Shaping a nanobody against a ParE protein

The target was the plasmid stabilization system protein ParE from Actinomyces ruminicola, or possibly one domain of it.

Target sequence: MYQVVVLQSVRKTMSAINAQLINELNAPEAADRLTEAIIRTVDSLSTMPYRHPVYRPSRSLRHEYRYARARSHLVFYRIDQAEQVVTVTHIVHSSRDLDSHLD

The site was mostly helical, mixing nonpolar residues such as M14, I39 and V42 with charged ones such as R11, D32 and D43. The binder was a nanobody, numbered sequentially along its chain, with binding loops CDR1, CDR2 and CDR3.

Starting binder: QVQLVESGGGLVQAGGSLRLSCAASGLGRSAYSRGWFRQAPGKEREFVAAINWDGSTNYADSVKGRFTISRDNSKNTQYLQMNSLKPEDTAVYYCAAEVFKGTPSPRYYEYWGQGTQVTVSS

Predicted structure:
Amino acid sequence: MYQVVVLQSVRKTMSAINAQLINELNAPEAADRLTEAIIRTVDSLSTMPYRHPVYRPSRSLRHEYRYARARSHLVFYRIDQAEQVVTVTHIVHSSRDLDSHLD
Amino acid sequence: QVQLVESGGGLVQAGGSLRLSCAASGLGRSAYSRGWFRQAPGKEREFVAAINWDGSTNYADSVKGRFTISRDNSKNTQYLQMNSLKPEDTAVYYCAAEVFKGTPSPRYYEYWGQGTQVTVSS
């Protein structure tokens, strides 16, 4: 079983997404549904984290990323098998240029 | 804009009970984890309890068995039932919220109330 660590930048990204949905778009229920989906996805990475696809970039990246979908967003993470740690590194809307948002 | 507003603090004799409330506005009702922290004068803010989006709870060892955290998502409100109060429970109590699991570390909580004073006399 892996320890799941969420980077501070990811927590800030999630807060910004929620603030936009709640305050700018007046969609607090959508914010709630998205947050729940992301939390469930992140929690699930403690088991069998290799089950999700490896992201295949068009440019060289410093790290091998895997990703899982949570509604309209992708949750990117790295696996450190030696330490038994999964690090969640990014949450990116699936419509975005993913190469520009990683590393 | 997110607001968290605590209420229910006050003066109580040792062995007594208080129920703290924290009403949230501008925050998603069911997905955020909710926490209570406390700070006595001259001490660091310390974790008391958290309740996660899935209903699971976590308590500081010093309050287990005496305090119960709960939430009412229909009112966007969290509660801390404090029983068998001791003088060492005297502190300002803060409610807080974060987007992930309710961890004991205050650095992960983005939203904080202004605090409510709890004083337990011997």

Every structure and outcome described here was computed, and none was measured.

The starting design, the current lead at the outset, could not be placed reliably on the target, so its residues had no assignable contacts. The first variant combined L27Y and G28R in CDR1 with V99Y and F100A in CDR3. It was disfavored by the calculation, and its position remained uncertain.

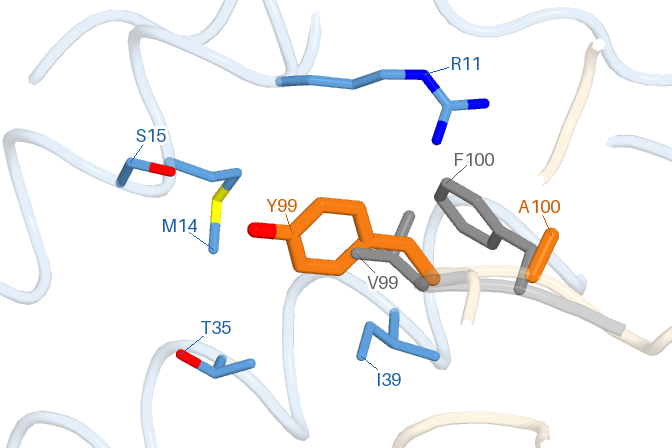
F100A and V99Y near target R11, M14 and I39, with the old binder laid onto the new pose (old side chains gray, new orange, target blue). These views use one predicted model apiece and draw its polar contacts as dashes; the text follows the consensus of the predictions, so the two can differ.

K101F replaced a CDR3 lysine, with no known partner, by an aromatic ring. The modelled interaction got weaker, and no dependable placement emerged to explain why.

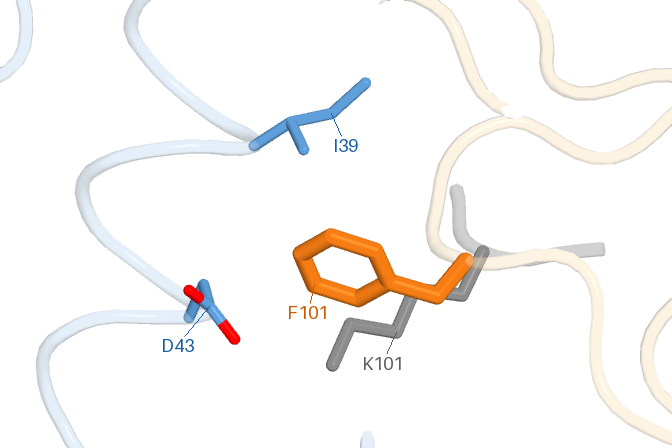
K101F with target I39 and D43.

G28S gave a small polar side chain to a CDR1 glycine, also without defined contacts. The calculation disfavored it. Serine restricts the backbone more than glycine, but with the binder still unplaced, the cause was unclear.

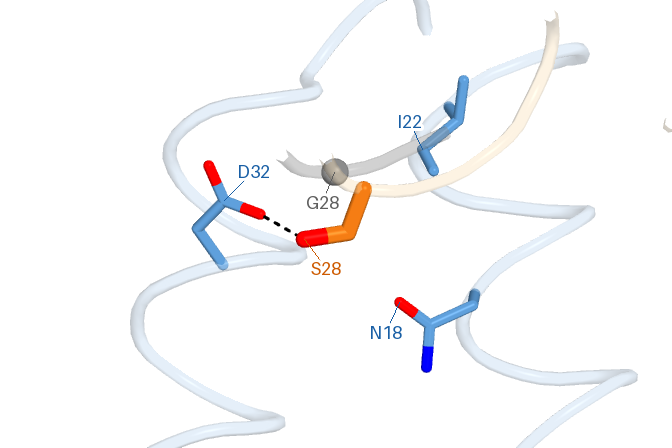
G28S with target N18, I22 and D32.

A31S added a hydroxyl to a CDR1 alanine whose surroundings were likewise unknown. This variant was disfavored too, and offered no trustworthy contacts to interpret.

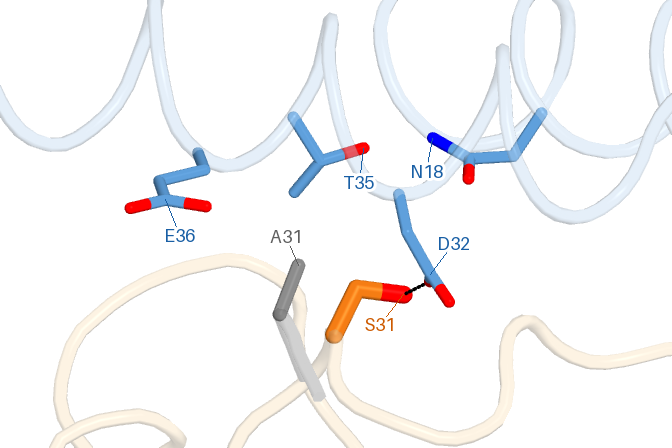
A31S with target N18, D32, T35 and E36.

The next variant made L27K and S30W in CDR1 and V99F and Y108F in CDR3, all at positions without established partners. The modelled interaction got stronger, and this became the current lead. The binder now had a defined position: K27 lay against target P28, W30 against D32, F108 against R11, and F99 across M14, S15, N18 and T35. The broad phenylalanine ring plausibly covered helix surface that valine could not reach, although no swap could be credited alone.

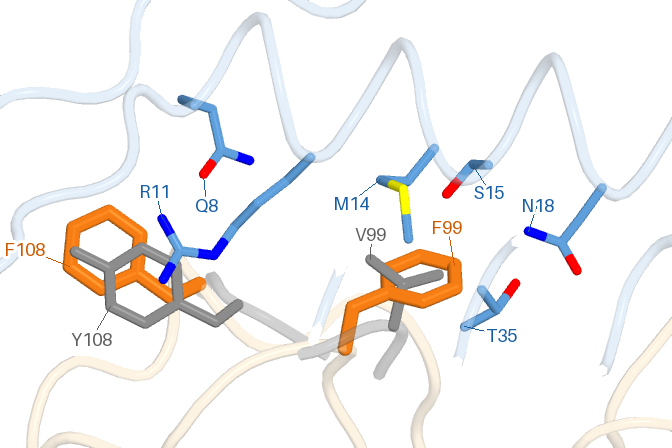
V99F and Y108F with target R11, M14, S15, N18 and T35.

T57L changed a CDR2 threonine that made no consistent contact with the target. The calculation favored it, and it was carried forward. The leucine stayed off the interface too, and binder E110 lost its packing against target S15, so the contacts did not explain the gain.

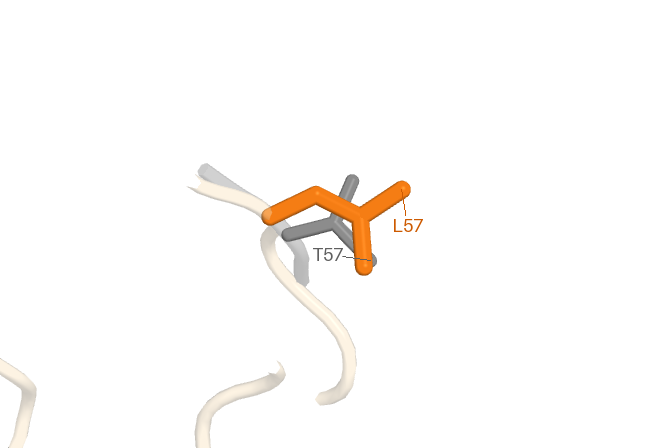
T57L, with no target residue near enough to draw.

K101F was then tried on the current lead, where the lysine formed a salt bridge with target D43. The modelled interaction got much weaker. The binder could no longer be placed reliably, probably because phenylalanine had no positive charge to offer the aspartate.

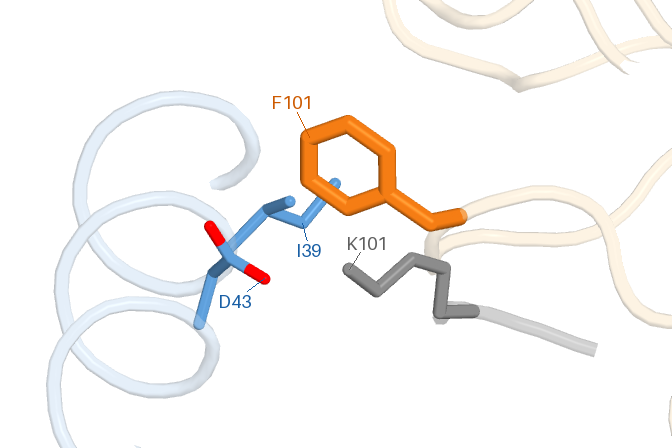
K101F beside target I39 and D43.

S56K put a long, charged side chain in place of a CDR2 serine with no regular target partner. It was strongly disfavored, and the binder's position became uncertain. The contacts gave no reason, but a residue outside the interface evidently could still matter.

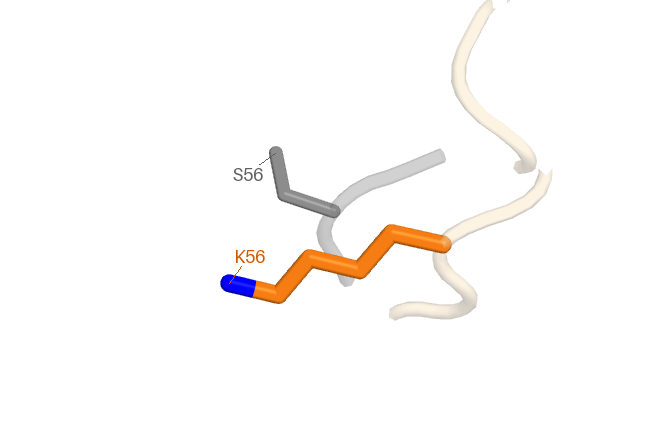
S56K, with no target residue within drawing range.

Another variant combined K27L, F99V, K101D and F108Y. In the current lead, K27 rested on target I22, F99 covered the patch around M14, K101 paired with D43, and F108 met R11. The calculation strongly disfavored the set, and no clear binding arrangement survived. Aspartate at 101 would be expected to repel D43, while valine at 99 would cover less surface, and either could have contributed.

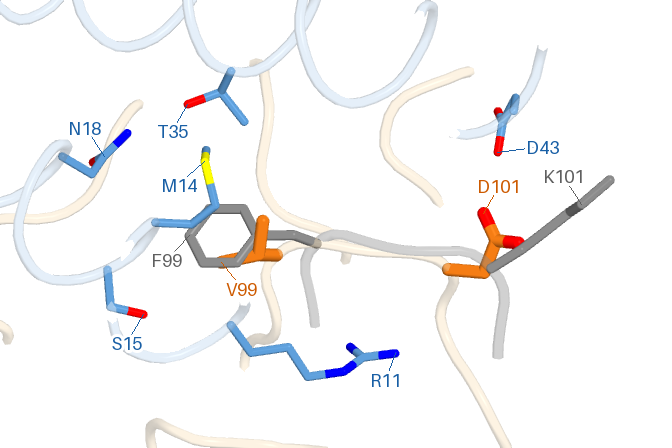
F99V and K101D with target M14, S15, N18, T35 and D43.

R29K, F100W and F108Y each kept the general character of a side chain. R29 had grazed target D32, F108 had leaned on R11, and F100 had nestled among V6, R11, M14, I39 and V42. The modelled interaction weakened sharply, leaving the placement in doubt. Tryptophan may have been too bulky for that largely nonpolar pocket, though the other swaps could share the blame.

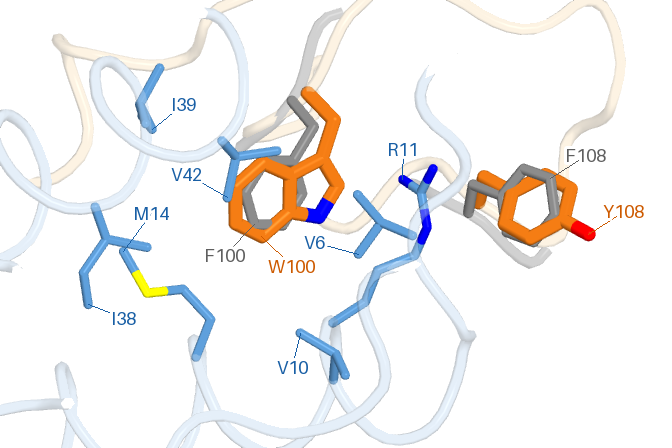
F100W and F108Y with target V6, R11, M14, I39 and V42.

R29Y, W30I, F99L and E110Y came together. R29 and W30 had only brushed target D32, F99 had covered its helical patch, and E110 had packed and formed a salt bridge with K12 while hydrogen bonding to S15. This variant was heavily disfavored and had no settled position. Leucine kept position 99 nonpolar but lacked the flat ring, a possible cost alongside the lost salt bridge.

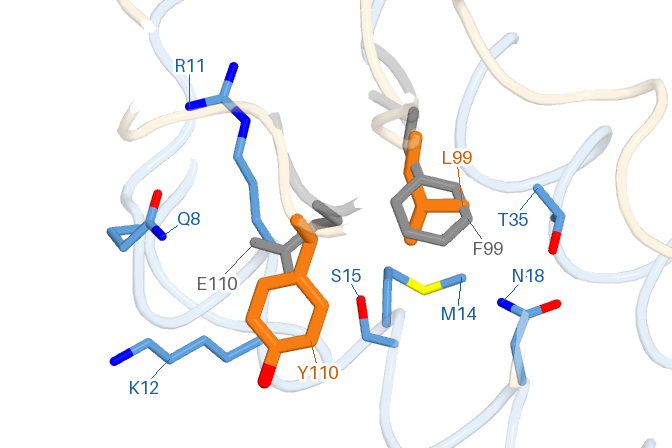
F99L and E110Y with target K12, M14, S15 and N18.

R29I, W30N and F99K altered the same light contacts with target D32 and the ring lying over M14. Again the modelled interaction got much weaker, with no credible placement. A flexible, charged lysine was probably a poor substitute for that ring, although its effect was not isolated.

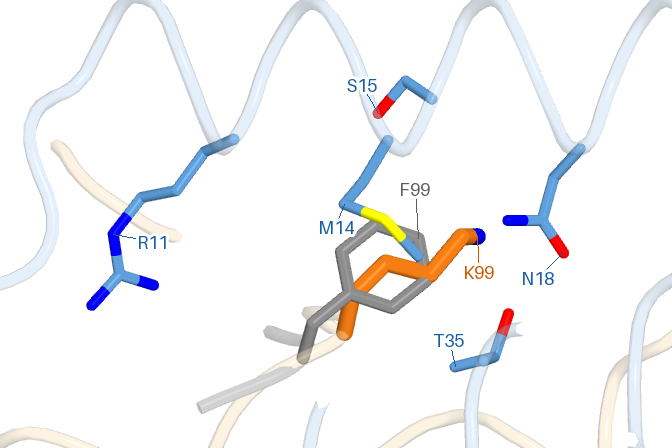
F99K with target M14, S15, N18 and T35.

W30H, F100M and K101N changed the tryptophan skimming target D32, the phenylalanine in the pocket and the lysine paired with D43. The calculation went strongly against them, and the binder's location became unclear. Methionine might have filled the pocket less snugly, and neutral asparagine could not form a salt bridge.

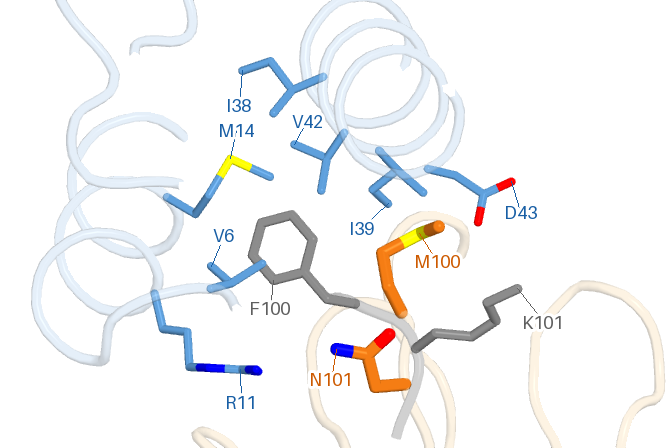
F100M and K101N near target M14, I39, V42 and D43, with the variant laid onto the earlier design's pose.

K27L, W30S, F99V and F108Y restored the starting residues at positions touching target I22, D32, the M14 patch and R11, respectively. The modelled interaction became far weaker. L57 was still present but did not sustain a defined complex, which suggested that something among these four side chains was needed.

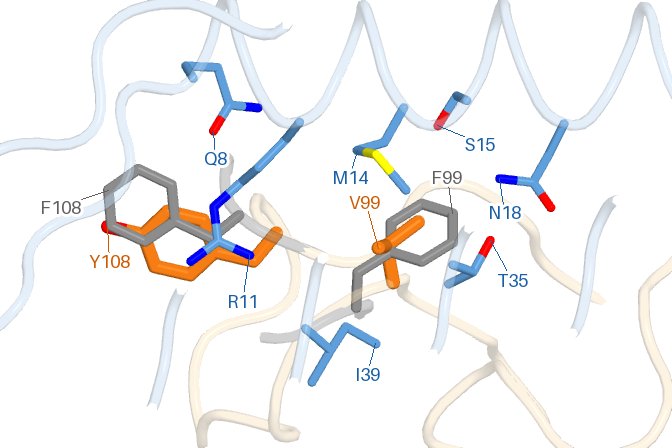
F99V and F108Y with target R11, M14, S15 and T35.

F99L, F100Y, R107Y and F108Y all fell in CDR3. The three phenylalanines had contacted the M14 patch, the pocket and R11, while R107 had made a backbone hydrogen bond with target Q8. The variant was strongly disfavored and could not be positioned with confidence. Burying a tyrosine hydroxyl in the pocket may have been costly, as may losing the ring at 99.

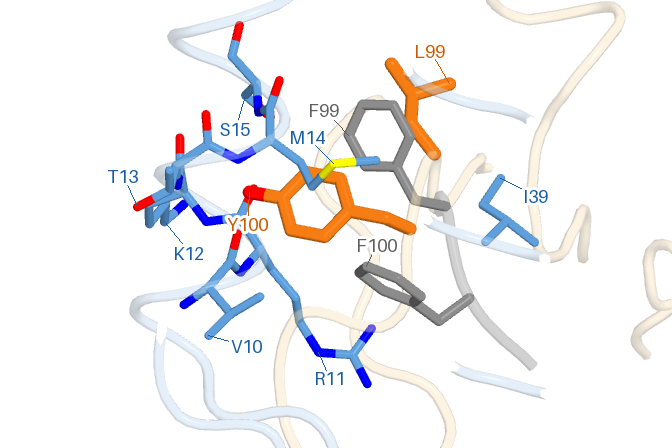
F100Y and F99L near target R11, M14, S15 and I39, with the variant laid onto the earlier design's pose.

A31I, R107D and E110Q changed an alanine just reaching target I39, the arginine bonded to Q8, and the glutamate engaging K12 and S15. The calculation favored this variant, which became the current lead. I31 sat against T35, D107 brushed R11, and Q110 lay along R11 and hydrogen bonded to its backbone. Elsewhere, binder Y32 gained a hydrogen bond to N18 and W53 settled against R40, although D54 came near the like-charged D43. Added packing and an acid in place of an arginine near R11 may together have outweighed the lost salt bridge to K12.

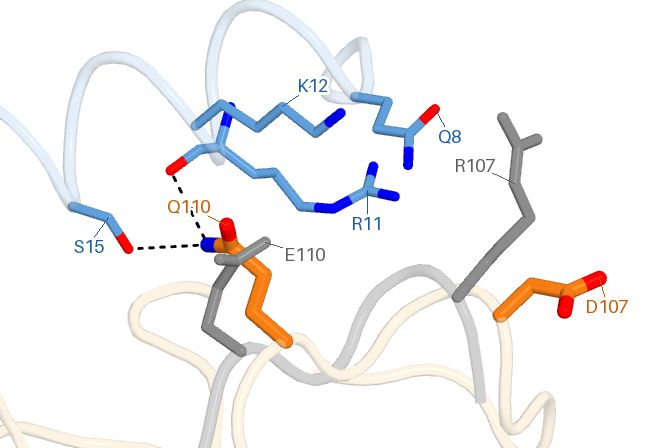
E110Q and R107D with target Q8, R11, K12 and S15.

I31K, Y32T, F99N and F108W replaced the residues touching target T35, N18, the M14 patch and R11, where F108 made both packing contact and a backbone hydrogen bond. The modelled interaction got much weaker, and the placement was no longer dependable. Polar residues at 31 and 99 probably covered the helices poorly, and threonine may have been too short to reach N18.

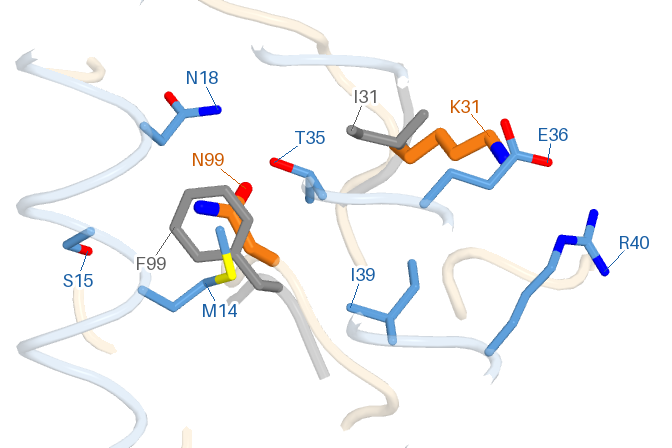
F99N and I31K near target M14, N18 and T35, with the variant laid onto the earlier design's pose.

The best design overall carried L27K, S30W, A31I, T57L, V99F, R107D, Y108F and E110Q. The calculation favored it greatly over the start, though its predicted interface was only moderately confident.

Final binder: QVQLVESGGGLVQAGGSLRLSCAASGKGRWIYSRGWFRQAPGKEREFVAAINWDGSLNYADSVKGRFTISRDNSKNTQYLQMNSLKPEDTAVYYCAAEFFKGTPSPDFYQYWGQGTQVTVSS

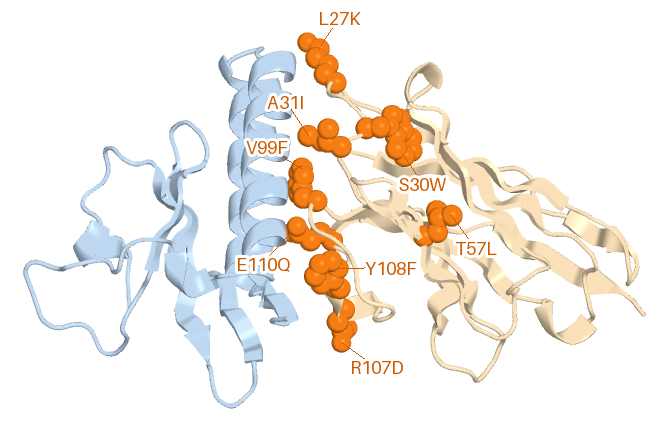
The whole final complex, with the target pale blue, the binder pale orange and side chains differing from the start as orange spheres.

The predictions favored an aromatic core in CDR3: binder F99 over target M14, S15, N18 and T35, F100 among V6, R11, M14, I38, I39 and V42, and F108 against R11. Every variant replacing one of these phenylalanines was disfavored, though always with other swaps present. Beside this core, they favored a positive side chain at 101 facing target D43, the contact best supported by a single swap.

Around the edges, the preferred model had nonpolar binder I31 against target T35 and aromatic W53 against I39, R40 and D43. Polar contacts came from binder K27 to N26, the R29 backbone to D32, Y32 to N18, Q110 to the R11 backbone and Y111 to S15. Leucine at 57 was favored without touching the target, and the salt bridge to K12 appeared dispensable. The predictions argued against removing the positive charge at 101, introducing lysine at 56 and, less certainly, exchanging the core phenylalanines even for other aromatic residues.